# Reshaping a minibinder against a bacterial cytoplasmic protein

Our target was a cytoplasmic protein from bacteria.

Target sequence: MVIGVLRITVLIHESRSLKDKRQVVKSIVEKVKNRFNVSVAEVDGADLWQRAEIGVAAVSNDGALVNSVMDKVLDFVDGLNLAEVSDHDIEIINI

Starting binder sequence: DDEDRIITLRLEIEIGGKVSVREISSSPRSAANVAALLFSAFRKNGIPNVRISAENGEVFERIR

Every structure and every effect on binding here was computed rather than measured.

## The second strand and the middle of the helix

We began with the binder's Glu23 to Thr, at a second-strand position that only grazed target Ile93. This variant was predicted to be as effective a binder as the starting design. Threonine grazed the same residue, suggesting that neither side chain contributed much. The starting sequence remained our working design.

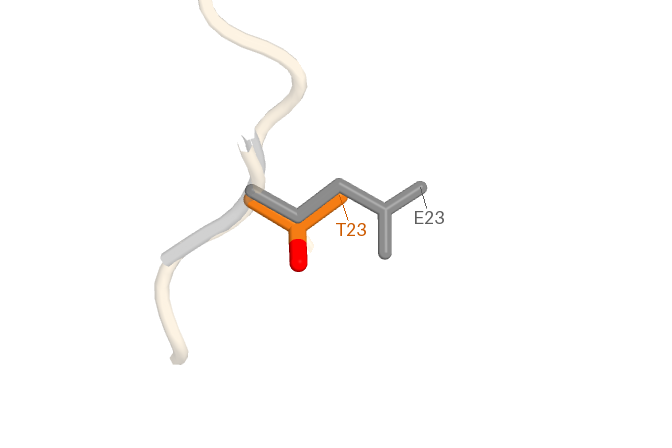
Glu23 to Thr, with the old side chain gray and the new one orange; target residues, blue in the close-ups, were too distant to draw here. Throughout, dashed lines are the polar contacts of just the one model drawn; the description keeps to bonds found in a majority of the models.

The next variant paired Glu23 to Thr with Val34 to Met, in the helix, where valine rested against target Val43. Predicted binding came out stronger, and both replacements entered the working design. Methionine kept Val43 and also reached target Arg7, although the binder's Ile24 lost target Val5 and its Ser25 lost a hydrogen bond to target Glu91. Since Thr23 alone had made no difference, the longer, flexible methionine probably deserved the credit.

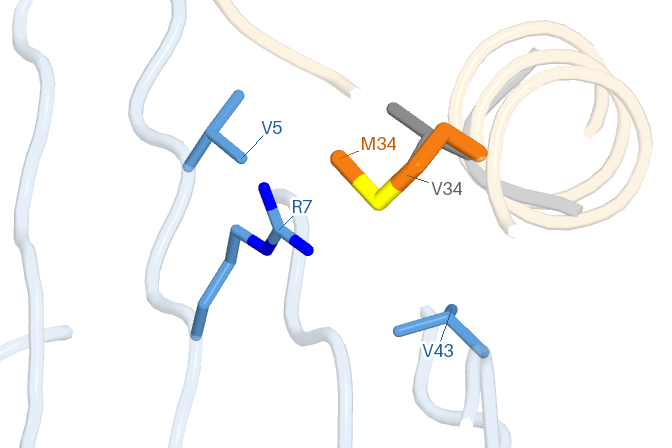
Val34 to Met, with target Val5, Arg7 and Val43.

Then came Leu11 to Ile with Leu37 to Trp. Leu11, on the first strand, only brushed target Ile3, while Leu37, in the helix, lay against target Ser39, Val40, Gly55, Val56 and Ala57. My read was a large loss in predicted affinity, and the pair was dropped. No reliable bound arrangement emerged. A rigid indole may have been too bulky for that close-fitting spot, though I couldn't exclude an effect of Ile11.

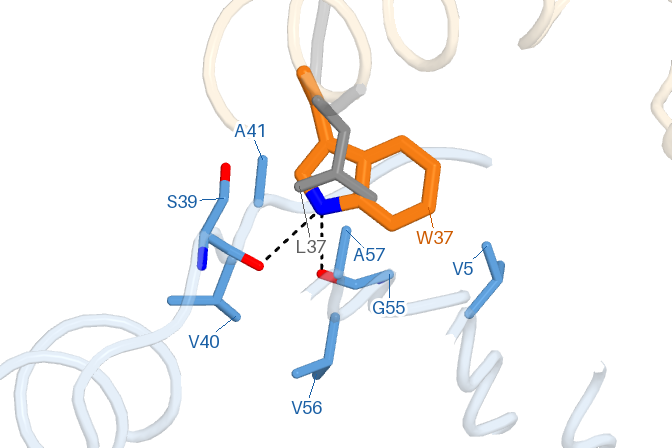
Leu37 to Trp, with target residues including Ser39, Val40, Gly55 and Ala57.

## The helix and its flanking loops

Ser27 to Lys changed a binder loop residue at the fringe of target Asp44. This variant probably bound worse, according to the prediction, and serine stayed. Lysine made only glancing contact with target Asp44 and Glu53, forming no salt bridge despite their opposite charge. The contacts didn't explain the loss.

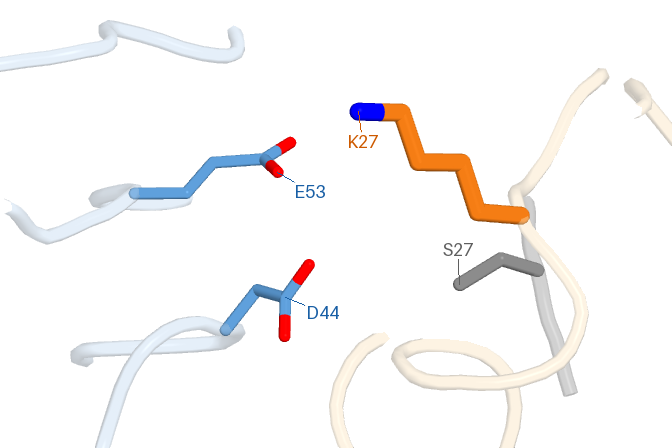
Ser27 to Lys, with target Asp44 and Glu53.

Farther along the helix, Phe42 to Leu replaced a ring that sat against target Ile3 and Val59. The variant was modelled as an equally effective binder, and the working design kept phenylalanine. Leucine met the same two residues, so this patch apparently needed a hydrophobic partner without requiring an aromatic one.

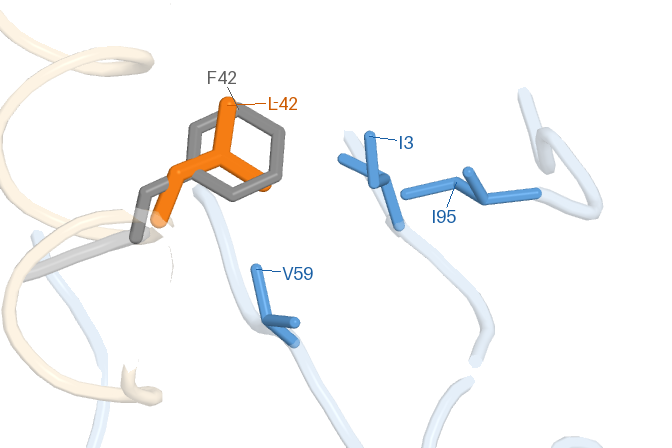
Phe42 to Leu, with target Ile3, Val59 and Ile95.

Leu37 to Ser, Lys44 to Leu and Ile47 to Asn arrived together. Leu37 covered the patch around target Ala57, Lys44 hydrogen-bonded to the backbone of target Val38, and Ile47, in a loop, touched target Met1. Computed binding came out far weaker, and none was kept. The binder could no longer be placed with confidence. Turning two hydrophobic contacts polar was a plausible cause, but I couldn't divide the blame among the three replacements.

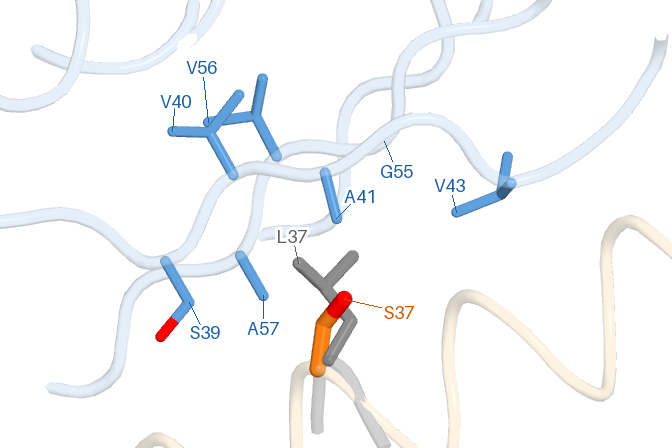
Leu37 to Ser, laid onto the earlier design's pose, with target residues including Ser39, Gly55 and Ala57.

Next were Ser30 to Asn, Asn33 to Phe and Ser40 to Asn, all in the helix. Ser30 leaned on target Asp44, Asn33 touched target Val43 and hydrogen-bonded to its backbone, and Ser40 hydrogen-bonded to target Ser39. I read this as a large drop in predicted affinity, so the working design stood. Asn30 bonded to target Glu53 and Asn40 kept the Ser39 bond, but Phe33 could only rest against Val43. The binder's Arg29 and Met34 also lost packing against target Asp44 and Arg7, respectively. Leaving a target backbone group without its polar partner may have been part of the cost.

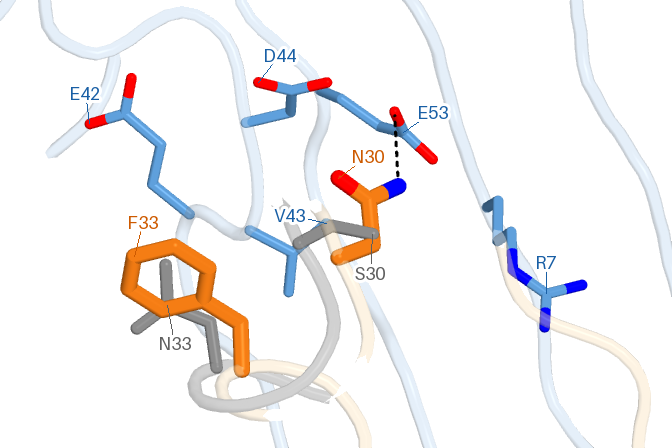
Ser30 to Asn and Asn33 to Phe, with target Arg7, Glu42, Val43, Asp44 and Glu53.

Leu38 to Phe came with Asn45 to Asp. Leu38 skimmed target Ile3, Val5 and Ala57, while Asn45 touched target Val59 and hydrogen-bonded to its backbone. The variant was expected to bind worse and was set aside. Phenylalanine engaged its hydrophobic neighbors more fully, but Asp45 lost the backbone bond, and the binder's Ser25 and Ala41 lost backbone bonds to target Glu91 and Ser39. The ring may have shifted the helix, or a charge beside Val59 may have been costly.

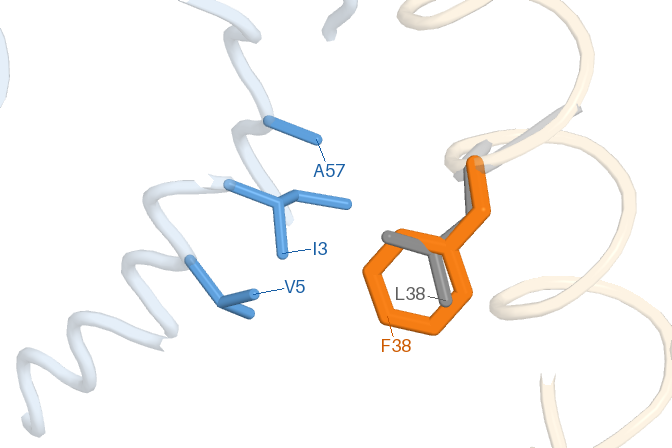
Leu38 to Phe, with target Ile3, Val5 and Ala57.

## Across the target's sheet

Another variant combined Ser20 to His, Leu37 to Val and Asn45 to Ala. Ser20, on the second strand, scarcely reached target Ile95, Leu37 occupied its patch between target Ser39 and Ala57, and Asn45 held its bond to target Val59. This was predicted to be a stronger binder, and all three were carried forward. Histidine settled against Ile95. Valine gave up target Val40 and Gly55 but made a backbone hydrogen bond to Ser39, in place of one from the binder's Ala41. Ala45 still touched Val59, without the hydrogen bond. Smaller side chains may have seated the helix better, or histidine's added surface may have helped; no variant separated these explanations.

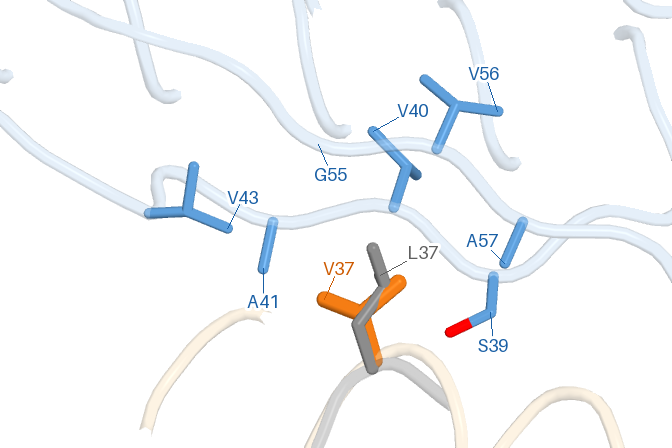
Leu37 to Val, with target residues including Ser39, Val40, Gly55, Val56 and Ala57.

Back on the second strand, Ser26 to Val altered a residue that lightly brushed target Arg7. Modelled binding came out weaker than for the working design, so serine remained. Valine engaged Arg7 no better, and the backbone bond to target Ser39 moved from the binder's Val37 back to its Ala41. That hinted at a small change in seating, though the local contacts offered no explanation.

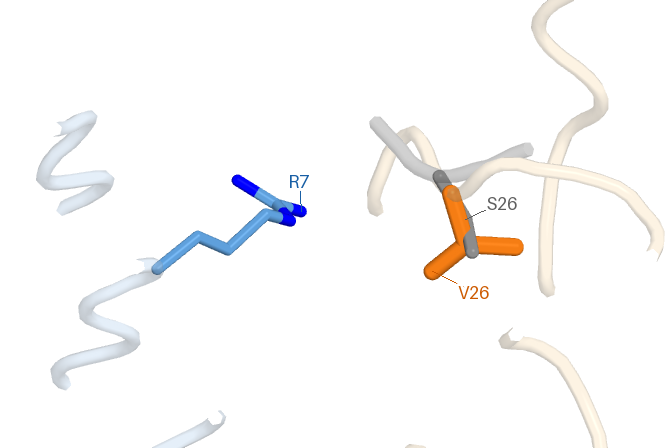
Ser26 to Val, with target Arg7.

What about Asn33 to Val with Met34 to Val? Asn33 supplied the hydrogen bond to the backbone of target Val43, and Met34 spanned target Arg7 and Val43. My read was probably a loss in computed affinity, and neither was retained. Val33 touched target Ala41, Glu42 and Val43 but couldn't make the bond, while Val34 kept only Arg7. The binder's Arg29 also lost its salt bridge to target Asp44. New nonpolar contacts apparently didn't repay the lost polar pairings and shorter reach.

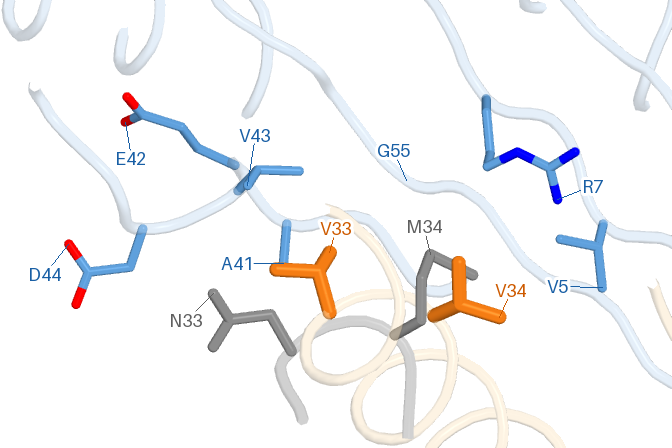
Asn33 to Val and Met34 to Val, with target residues including Arg7, Ala41, Glu42 and Val43.

Val37 to Met changed the helix residue lying against target Ser39, Val56 and Ala57. In the prediction, this variant probably bound about equally, and valine stayed. Methionine preserved those contacts and added target Gly55, while the binder's Ser40 lost its hydrogen bond to Ser39. The site seemed able to accommodate a longer hydrophobic side chain if it was flexible.

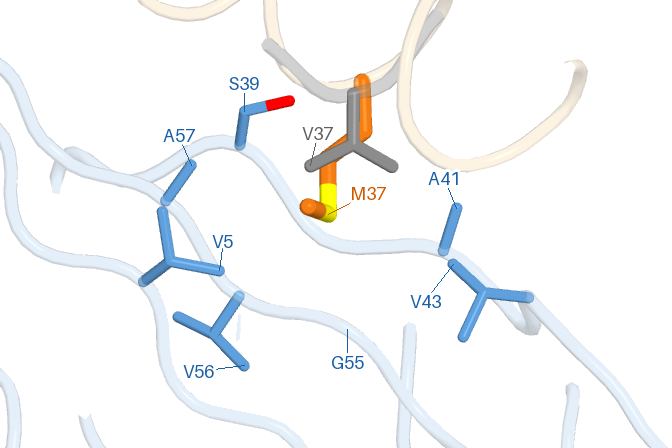
Val37 to Met, with target residues including Ser39, Gly55, Val56 and Ala57.

## The rim and face of the helix

Lys44 to Phe replaced the side chain that hydrogen-bonded to the backbone of target Val38. The variant was computed to be an equally effective binder, leaving the working design unchanged. Phenylalanine found no lasting contact, and the bond between binder Ser40 and target Ser39 disappeared too. Perhaps these bonds were worth little because water could satisfy the same groups.

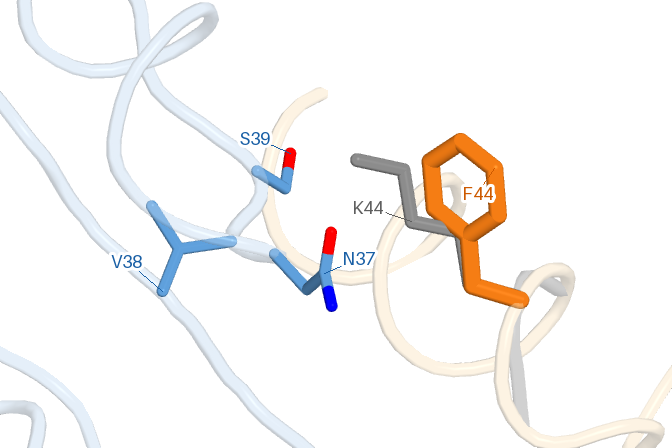
Lys44 to Phe, with target Asn37, Val38 and Ser39.

Leu38 to Ile changed the branching of a side chain that only skimmed target Ile3, Val5 and Ala57. Predicted binding came out stronger, and isoleucine joined the working design. It nestled against Ile3 and Val5, while the binder's Met34 gained target Gly55 and its Phe42 gained target Ile95. Binder Ile15 lost Ile95, and binder Ser40 lost its hydrogen bond. Because leucine and isoleucine are the same size, this lone replacement pointed to a better match in shape.

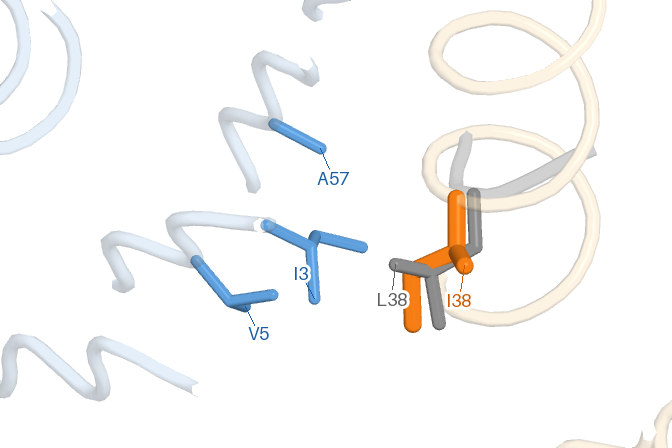
Leu38 to Ile, with target Ile3, Val5 and Ala57.

Val19 to Arg, Asn33 to Ala and Ser40 to Asn followed. Val19, on the second strand, had no stable target partner, Asn33 bonded to the backbone of target Val43, and Ser40 now only grazed target Ser39. I read the prediction as a probable loss in affinity, and none went forward. Arg19 found no partner either, and Asn40 gained a hydrogen bond to Ser39. Ala33 touched Val43 without bonding, and the binder's Lys44 lost its bond to target Val38. I suspected position 33, since every variant that changed it fared worse, although it was never changed alone.

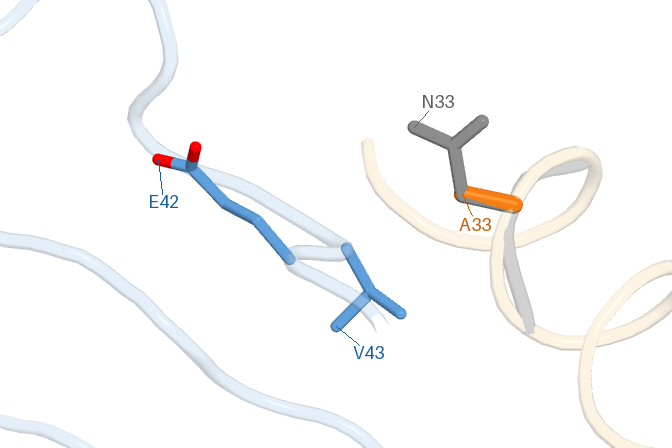
Asn33 to Ala, with target Glu42 and Val43.

Lys44 to Ala was paired with Arg62 to Gln. Lys44 bonded to the backbone of target Val38, while Arg62, on the fourth strand, had no persistent target contact. This variant probably bound worse, as modelled, and was not adopted. Neither new residue held on to the target, and binder Val37 lost contact with target Ala41. The missing hydrogen bond was a poor explanation by itself, because Phe44 had lacked it too. Reduced bulk at position 44, the loss of two positive charges or an indirect effect of Gln62 could have mattered.

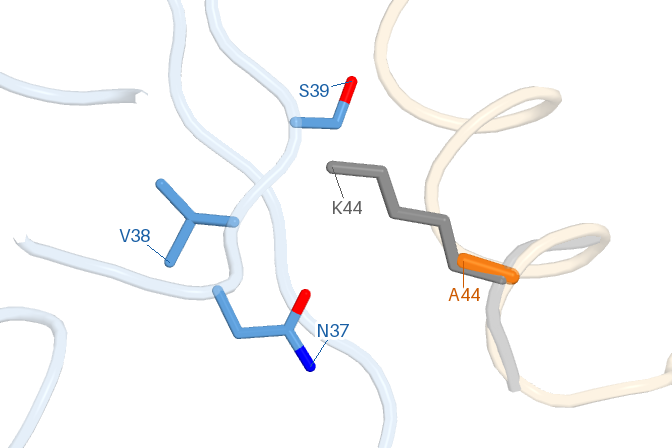
Lys44 to Ala, with target Asn37, Val38 and Ser39.

## The whole interface

The best design carried Ser20 to His, Glu23 to Thr, Val34 to Met, Leu37 to Val, Leu38 to Ile and Asn45 to Ala. It was predicted to bind far better than the starting design, with a confidently modelled interface.

Final binder sequence: DDEDRIITLRLEIEIGGKVHVRTISSSPRSAANMAAVIFSAFRKAGIPNVRISAENGEVFERIR

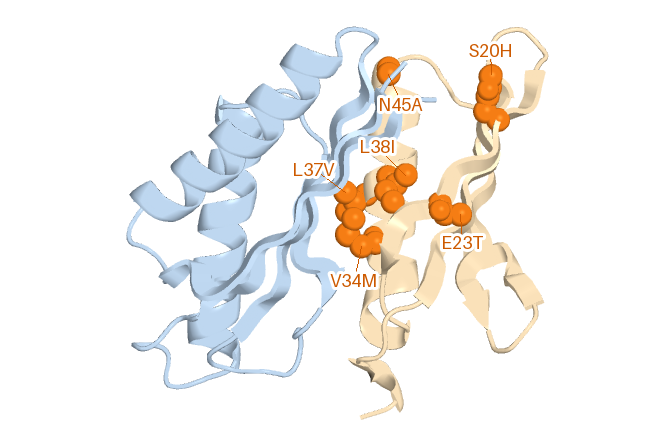
The final complex, with the target pale blue, the binder pale orange and the side chains that differed from the start as orange spheres.

So what did this target want? The predictions favored a hydrophobic helix face fitted closely to its sheet. That meant a long, flexible methionine at binder position 34, reaching target Val5, Arg7, Val43 and Gly55; valine or methionine at 37, over target Ser39 and Ala57; and isoleucine at 38, against target Ile3 and Val5. Phenylalanine or leucine served at 42, and alanine sufficed at 45. Beside the helix, the binder's Ile13, His20, Arg22 and Ile24 covered target Ile93 and Ile95.

The predictions also favored designs that kept the binder's Asn33 bonded to the backbone of target Val43 and its Arg29 paired with target Asp44, whereas the hydrogen bonds from binder positions 40 and 44 looked dispensable. They disfavored valine at 26 and lysine at 27. With less certainty, because these came in combinations, they argued against large rings at 37 or 38, polar residues at 37 or 47, a negative charge at 45 and nonpolar side chains at 33.